# A nanobody against the glucose-specific EIIA component

The nanobody covers a patch of target surface where hydrophobic side chains and histidines lie on and beside a set of strands, bordered by loops and short helices that carry several charges. The target is the PTS EIIA type-1 domain of the PTS system glucose-specific EIIA component from Oceanobacillus iheyensis.

Target sequence: DPVFAQKMMGEGVAVKPANGEVISPVDGEVKLVFQTKHAIIVEAENNAEILIHIGLDTVNLEGEGFTAHVKDGDIVKVGDKLMSFDIATIEEKATSSITPIIISN

Starting nanobody: QLQLVESGGGLVQAGGSMRLSCAASGSISNYVMGWHRQAPGKQRELVAAIYSTFAIYDDSVKGRFTISRDNTKNTVYLQMNSLKVEDTAVYYCARRKDFLSPPVYWGQGTQVTVSS

Computed backbone of the complex, before any changes:
């Protein structure tokens, strides 16, 4: 839903990774690495759940270009590497490398 | 092939509560499930979506609506509290590939009418 996606990005934070690495923004626990590896949910120590959605339309890559460095249940600290991705692959085969970060209540 | 069937709609007074259900004919475990609504003369809009335990909501319903799922029954729910006249719409269950992608499968819809 492009309208909903624009609304979410306008109310959240979006980053454009320069080096194809996604690091944890919080100390917490990895709740879910999506099977397609394009998204990760981390639960912070205050129980907030954070969705890091790498790129736009990247679910359609079905994992191509992504390498997970963590798995469900892993304990992480701020700055720990979560996922690596090939920027050229995303920019070529998906819509954008812009990475929304969405917090659930 | 996948069928989604909504139920639980009807007439309710403003301030009241209502729970919608969506029965799926197949597994929903690895999919983003959503509720959308379409008021008369308006475009269909996302109300809420859920994957695993992670849920997102349209601002107009935050704090009033709760989406949930029971993967063993292949069923998605929408608990609607503190209903307002402006919540009047046909509510549709949907299966989405992703939070940021449009739905692939839709239900037939269930009417919710909120009276003052």
């Amino acid at each position: 839903d492009p309208v909903f996606a624009q609304k979410m990005m306008g109310e959240g934070v979006a980053v454009k990774p320069a080096n194809g690495e996604v690091i944890s923004p919080v100390d917490g626990e990895v709740k879910l690495v999506f099977q397609t590896k394009h998204a990760i949910i981390v639960e912070a120590e205050n129980n907030a759940e954070i969705l890091i959605h790498i790129g736009l339309d990247t679910v359609n890559l079905e994992g191509e270009g992504f390498t997970a460095h963590v798995k469900d249940g892993d304990i992480v600290k701020v700055g720990d590497k979560l996922m690596s991705f090939d920027i050229a692959t995303i920019e070529e085969k998906a819509t954008s490398s812009i990475t929304p970060i969405i917090i659930s209540n | 092939q996948l069928q989604l069937v909504e139920s639980g709609g009807g007439l309710v007074q403003a301030g009241g509560s209502m729970r919608l259900s969506c029965a799926a004919s197949g597994s929903i475990s690895n999919y983003v499930m959503g509720w959308h609504r379409q008021a008369p003369g308006k475009q269909r809009e996302l109300v809420a979506a859920i994957y695993s335990t992670f849920a997102i909501y349209d601002d107009s319903v935050k704090g009033r609506f709760t989406i949930s799922r029971d993967n063993t029954k292949n069923t998605v729910y929408l608990q609607m509290n503190s209903l307002k006249v402006e919540d009047t719409a046909v509510y549709y269950c949907a299966r989405r590939k992703d939070f940021l992608s449009p739905p692939v499968y839709w239900g037939q819809g269930t009417q919710v009418t909120v009276s003052s």

Every structure and every effect of a substitution described here is predicted by computation, not measured. Residues are numbered sequentially along each chain, without an antibody numbering scheme. Each variant is made from and compared with the incumbent, the best design so far.

## CDR3 near target His53 and Asp57

The first variant combines Leu100→Phe, Ser101→Asp and Pro102→Ser in CDR3. Binder Leu100 rests against target Ala5 and His53, while Ser101 grazes target Asp57 and Val59, and Pro102 just reaches target Asp1.

The set is predicted to be harmless but no help, and is not kept. Phe100 lies against target His53, Leu56 and Pro100, Asp101 meets the like charge of target Asp57, and Ser102 has no stable partner. Better packing and repulsion may offset each other.

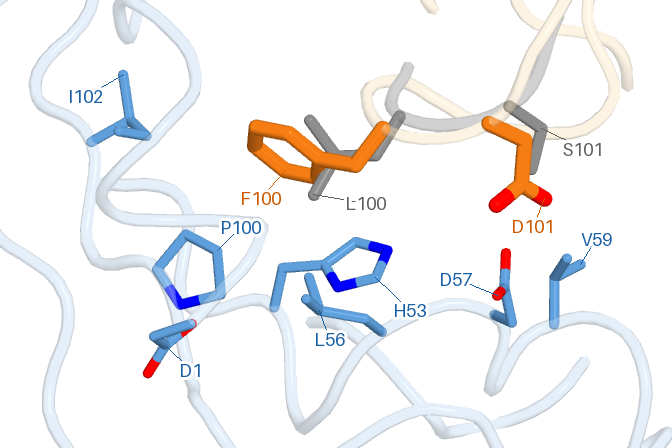
Leu100→Phe and Ser101→Asp near target His53, Leu56, Asp57 and Pro100, with old side chains gray, new ones orange and target residues blue. In every panel, a dashed line is a polar contact in that particular model; the text follows the consensus of the predictions, so the two can differ.

Next, Ser101→Asp and Pro102→Ser come with Val104→Ile. Binder Ser101 and Pro102 have only the glancing contacts just described, and Val104 has no lasting one.

This variant ranks about level, so the starting design remains the incumbent. In a shifted pose, Ser102 hydrogen-bonds to target Asp1, Asp101 again neighbours target Asp57, and Ile104 stays unengaged. Binder Ala55 loses its backbone hydrogen bond to target Ser104, so one polar contact may simply be traded for another.

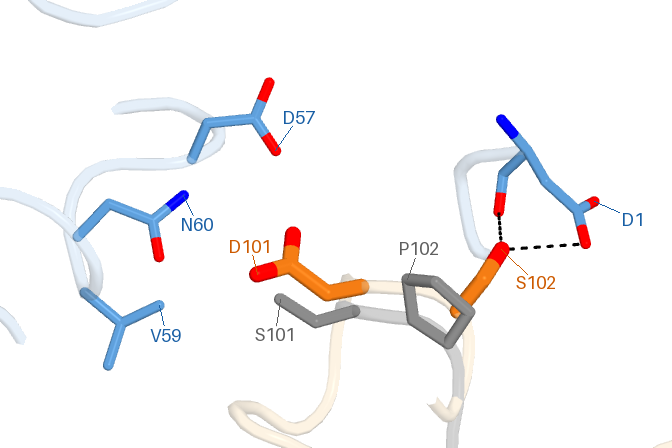
Ser101→Asp and Pro102→Ser with target Asp1, Asp57, Val59 and Asn60.

Another variant joins Ser101→Asp to Ala55→Pro in CDR2 and Arg96→Ala in CDR3. Binder Ala55 makes that backbone bond to target Ser104, Arg96 brushes target Asp1, and Ser101 skims target Asp57 and Val59.

It ranks better, and all three substitutions carry forward. The pose moves, bringing binder Leu46, Ser52 and Phe99 against target Met8, Leu32 and Phe34, respectively. Neither Pro55 nor Ala96 holds a contact, and Asp101 still sits near target Asp57, so their own contacts do not explain the gain. A stiffer CDR2 or the removal of a bulky arginine might let the binder settle differently.

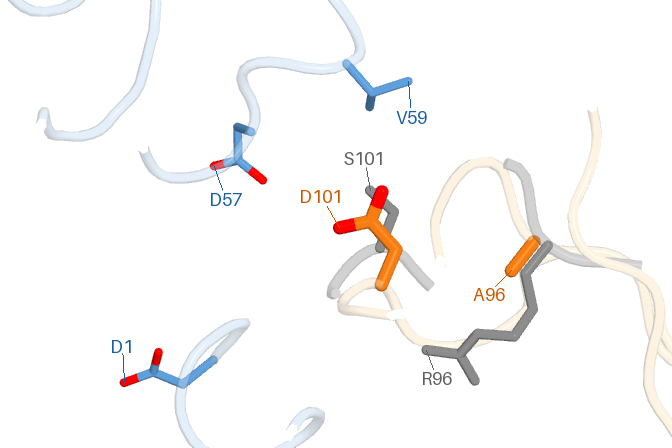
Ser101→Asp and Arg96→Ala with target Asp1, Asp57 and Val59.

## The target's N-terminal loop

Pro102→Ser, Pro103→Arg and Val104→Ile alter a stretch of CDR3 that has no consistent contact with the target in the incumbent.

The substitutions are expected to help greatly, and the variant becomes the incumbent. Ser102 now lies against target Asp1 and Val3, and Ile104 against target Phe4, while Arg103 finds no regular partner. Binder Ala94 also meets target Phe4, and binder His36 hydrogen-bonds to that residue's backbone. Ser102 and Ile104 bring no net gain in the earlier combination, so any benefit from them seems to depend on context. Replacing both prolines may free CDR3 to fit around the target loop.

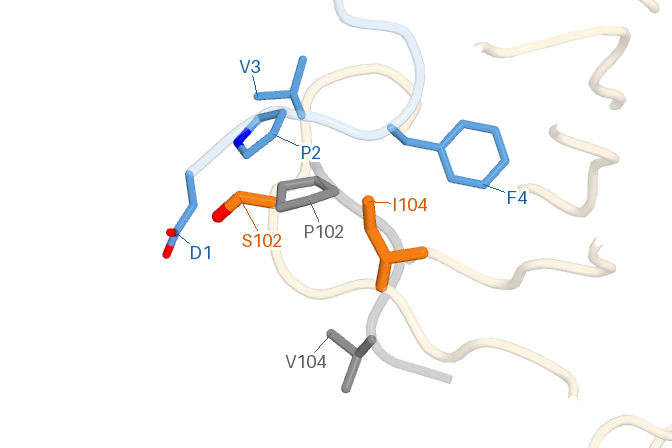
Pro102→Ser and Val104→Ile beside target Asp1, Pro2, Val3 and Phe4.

Met33→Lys, Ala96→Ile and Ser102→Tyr follow. Binder Met33 lightly touches target Phe4, Ala96 now sits against it, and Ser102 contacts target Asp1 and Val3.

The variant ranks far worse and is dropped. It yields no reliable pose from which to read contacts. Larger side chains at binder positions 96 and 102 could crowd the target loop, and lysine could put a charge beside its phenyl ring.

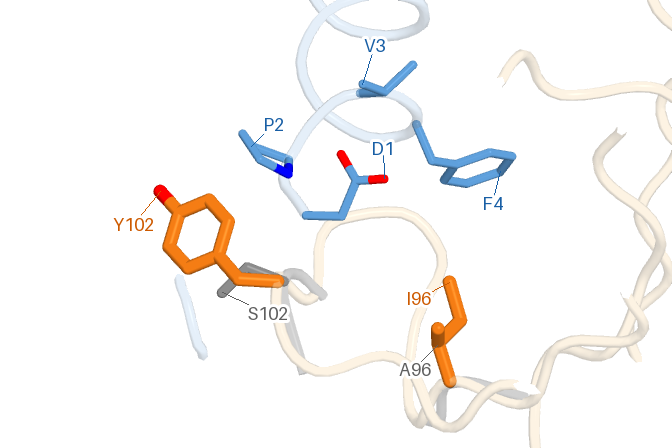
Ser102→Tyr and Ala96→Ile with target Asp1, Pro2, Val3 and Phe4.

## The target's strands and their rim

The next substitutions are Val32→Ala, Ser52→Arg and Leu100→Phe. Binder Val32 contacts target Phe4, Ser52 grazes target Leu32, and Leu100 sits among target Met9, His53, Pro100 and Ile102.

Together they are predicted to be helpful, and all enter the incumbent. Phe100 keeps leucine's partners, adds target Ala5 and Leu56, and forms a backbone-to-backbone hydrogen bond with target Asp57. Arg52 leans on target Leu32, Ala32 nearly loses touch with target Phe4, and binder Glu45 gains a salt bridge to target Lys7. The ring plausibly fills its hydrophobic site more fully, but its effect is not isolated, and the first variant carries it without net benefit.

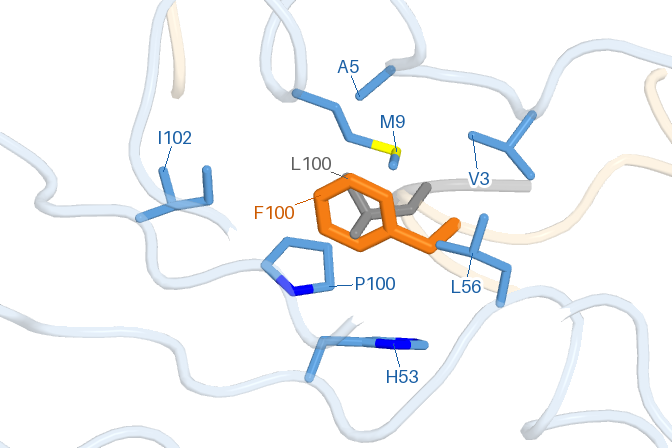
Leu100→Phe among target Ala5, Met9, His53, Leu56, Pro100 and Ile102.

Phe54→Thr, Phe100→Met and Ser102→Tyr span CDR2 and CDR3. Binder Phe54 covers target Ile41, Glu49, Leu51, Ile102 and Ser104, and Phe100 occupies the site just described. Binder Ser102 touches target Asp1 and Val3 and now hydrogen-bonds to target Asp57.

This combination is expected to hurt badly, and the incumbent stands. No dependable placement emerges. Losing both aromatic rings is a plausible cause, as is the bulk of Tyr102, present in another poorly ranked variant.

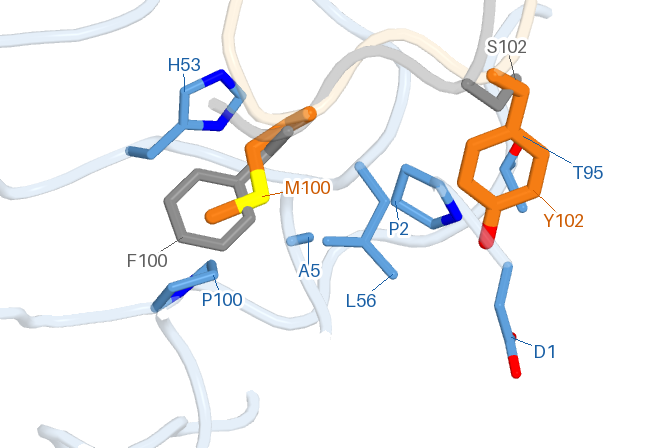
Phe100→Met and Ser102→Tyr with target Asp1, Ala5, His53, Leu56 and Pro100.

Arg52→Leu, Asp58→Phe and Phe100→Asp come next. Binder Arg52 contacts target Leu32, Asp58 forms a salt bridge with target Lys7 close to target Glu11, and Phe100 fills the site beside target His53.

Ranking far worse, the variant is set aside. The pose shifts, with Leu52 still on target Leu32 and Phe58 meeting target Phe4 in place of the salt bridge. Asp100 retains target His53 and Leu56 and bonds to the backbone of target Asp57, but lies near that residue's negative charge. Lost packing, repulsion and the missing salt bridge could all contribute.

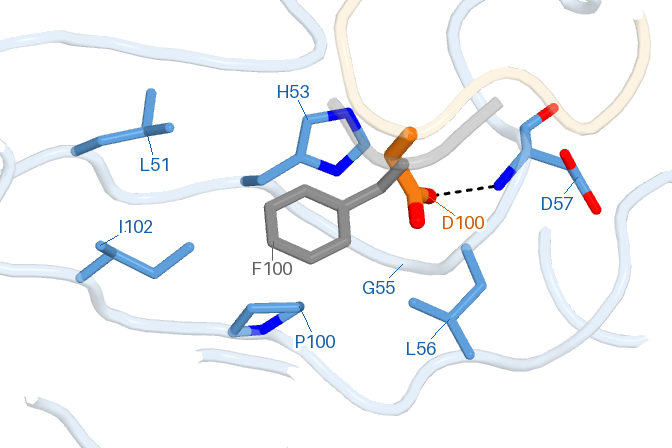
Phe100→Asp near target His53, Leu56, Asp57, Pro100 and Ile102.

Within CDR3, one variant makes Phe99→Tyr, Asp101→Trp and Ser102→Arg. Binder Phe99 contacts target Phe4 and Leu51 and pairs its backbone with target Ala5. Binder Asp101 pairs its backbone with target Phe4, touches target Val59 and hydrogen-bonds to target Asn60, while Ser102 links target Asp1, Val3 and Asp57.

The set is predicted to be very harmful and is not adopted. The pose is too uncertain to interpret, but every replacement is larger, which may disrupt the close backbone pairing.

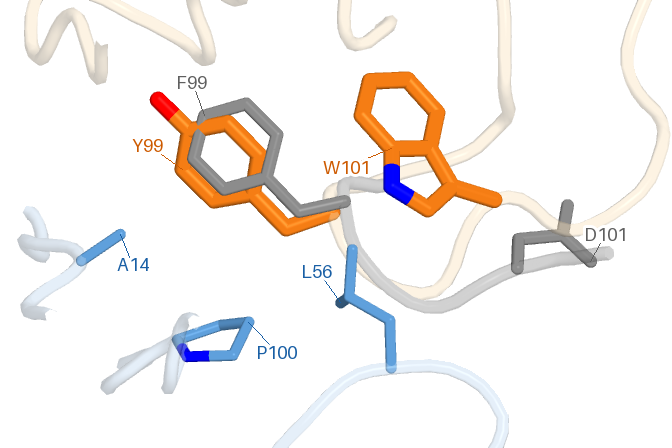
Phe99→Tyr and Asp101→Trp with target Ala14, Leu56 and Pro100, the old binder superimposed on the new pose.

Phe54→His, Pro55→Gln and Asp98→Met are tried together. Binder Phe54 covers the strand patch around target Leu51, and Pro55 now has a backbone hydrogen bond to target Ser104. Binder Asp98 hydrogen-bonds to target His38 and His53 and touches target Val59.

The result ranks far below the incumbent, which stays. Without a trustworthy pose, the explanation rests on chemistry: methionine cannot reproduce a carboxylate's bonds to the histidines, histidine is more polar than phenylalanine, and glutamine may loosen CDR2.

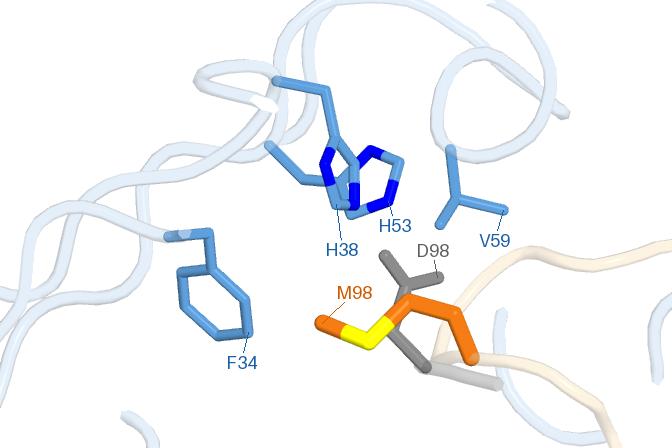
Asp98→Met with target Phe34, His38, His53 and Val59.

## Target Phe4 and the flanking contacts

Arg52→Trp, Ala94→Asp and Phe100→Tyr replace binder residues that rest, respectively, on target Leu32, target Phe4 and the site beside target His53.

They are expected to hurt considerably, and none is kept. In an altered pose, Trp52 reaches target Leu32 and Ile41, and Tyr100 hydrogen-bonds to the backbone of target Met8. Both Asp94 and binder His36 lose contact with target Phe4. A carboxylate probably suits that ring poorly, although the other substitutions may share responsibility.

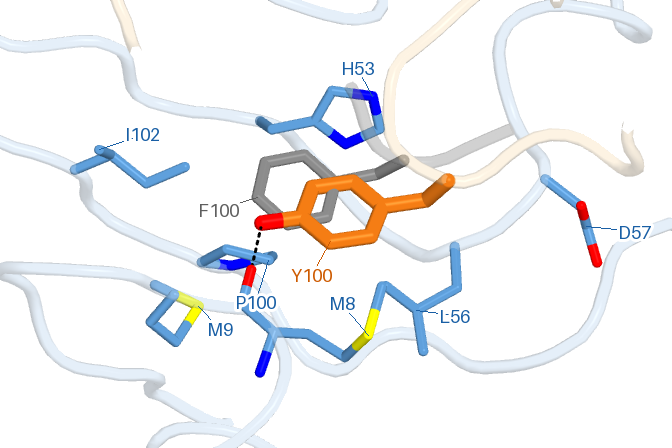
Phe100→Tyr among target Met8, Met9, His53, Leu56, Asp57 and Pro100.

The following variant carries Gly34→Glu, Lys97→Leu and Ile104→Tyr. Binder Gly34 just reaches target Phe4, Ile104 presses against it, and Lys97 lies along target Val59.

It ranks much worse and is discarded, with no credible pose. Glutamate and tyrosine may overfill the space around target Phe4, though the loss of lysine cannot be excluded as a cause.

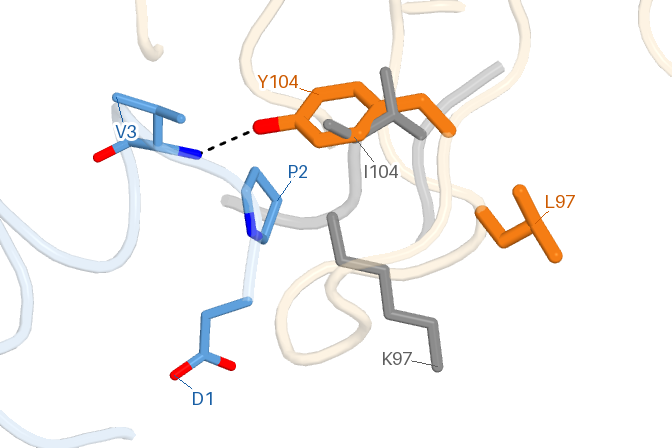
Ile104→Tyr and Lys97→Leu with target Asp1, Pro2 and Val3, the old binder overlaid on the new pose.

Phe54→Asn, Lys97→Glu and Arg103→Ser involve both flanks. Binder Phe54 lies on the strand patch, Lys97 on target Val59, and Arg103 now on target Asn60.

These are predicted to be strongly harmful, leaving the incumbent in place. The binder cannot be positioned reliably. Asparagine offers less hydrophobic surface, and the other substitutions make CDR3 more negative near an acidic target rim; either could matter.

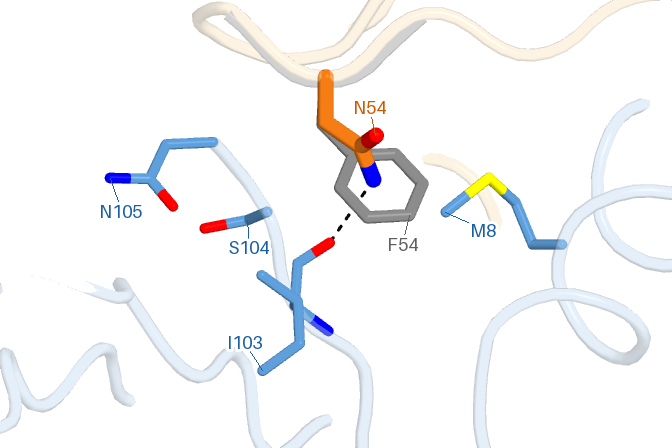
Phe54→Asn with target Met8, Ile103, Ser104 and Asn105, the old binder aligned to the new pose.

Tyr51→Phe, Pro55→Ala and Phe100→Tyr form another variant. Binder Tyr51 contacts target Phe34, Pro55 bonds through its backbone to target Ser104, and Phe100 sits beside target His53.

The ranking is essentially unchanged, and the incumbent is retained. Phe51 touches target Leu32 and Phe34, and Ala55 pairs its backbone with target Asn105. Tyr100 keeps much of phenylalanine's packing and hydrogen-bonds to the backbone of target Gly10. As the pose shifts, binder His36 moves from target Phe4 to Met8, suggesting a roughly even exchange. Tyr100 thus appears tolerable in this company, which points toward Trp52 or Asp94 in the earlier decline.

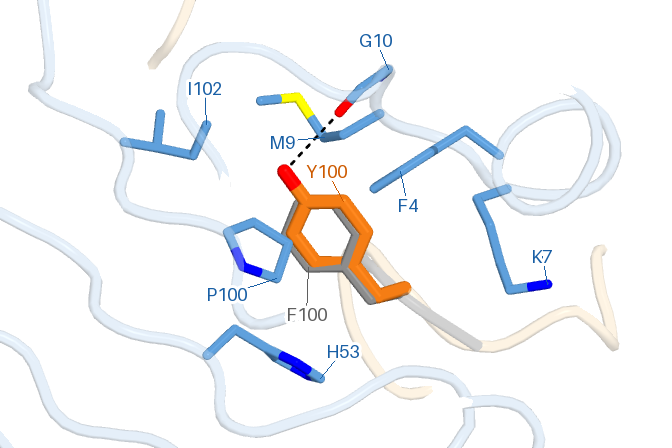
Phe100→Tyr with target Phe4, Lys7, Met9, Gly10, His53 and Pro100.

## The whole interface

The best design ranks far better than the start and has a confidently predicted interface. It carries Val32→Ala, Ser52→Arg, Ala55→Pro, Arg96→Ala, Leu100→Phe, Ser101→Asp, Pro102→Ser, Pro103→Arg and Val104→Ile.

Final nanobody: QLQLVESGGGLVQAGGSMRLSCAASGSISNYAMGWHRQAPGKQRELVAAIYRTFPIYDDSVKGRFTISRDNTKNTVYLQMNSLKVEDTAVYYCARAKDFFDSRIYWGQGTQVTVSS

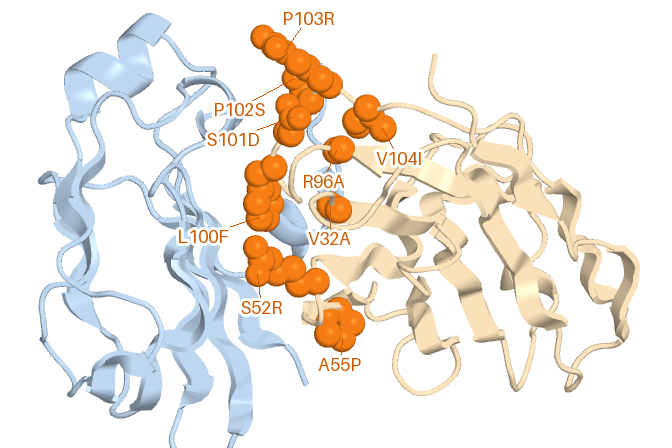
The final complex, with the target pale blue, the binder pale orange and side chains that differ from the start as orange spheres.

The predictions favor a binder that encloses target Phe4, using small residues at binder positions 94 and 96, hydrophobic Phe99 and Ile104, and a hydrogen bond from framework His36. They also favor an aromatic ring at binder position 100 beside target His53 and Leu56, and phenylalanine at binder position 54 over target Ile41 and Leu51. In the modelled polar contacts, binder Asp98 engages target His38 and His53, compact Ser102 bonds to target Asp57, and binder Glu45 and Asp58 pair with target Lys7.

The predictions disfavor combinations that add charge or bulk around target Phe4, put large side chains at binder positions 101 and 102, make position 54 polar, place an acid at 100, or remove the acids at 58 and 98. Because every variant changes several residues at once, these preferences are better supported as combinations than as rules for single positions.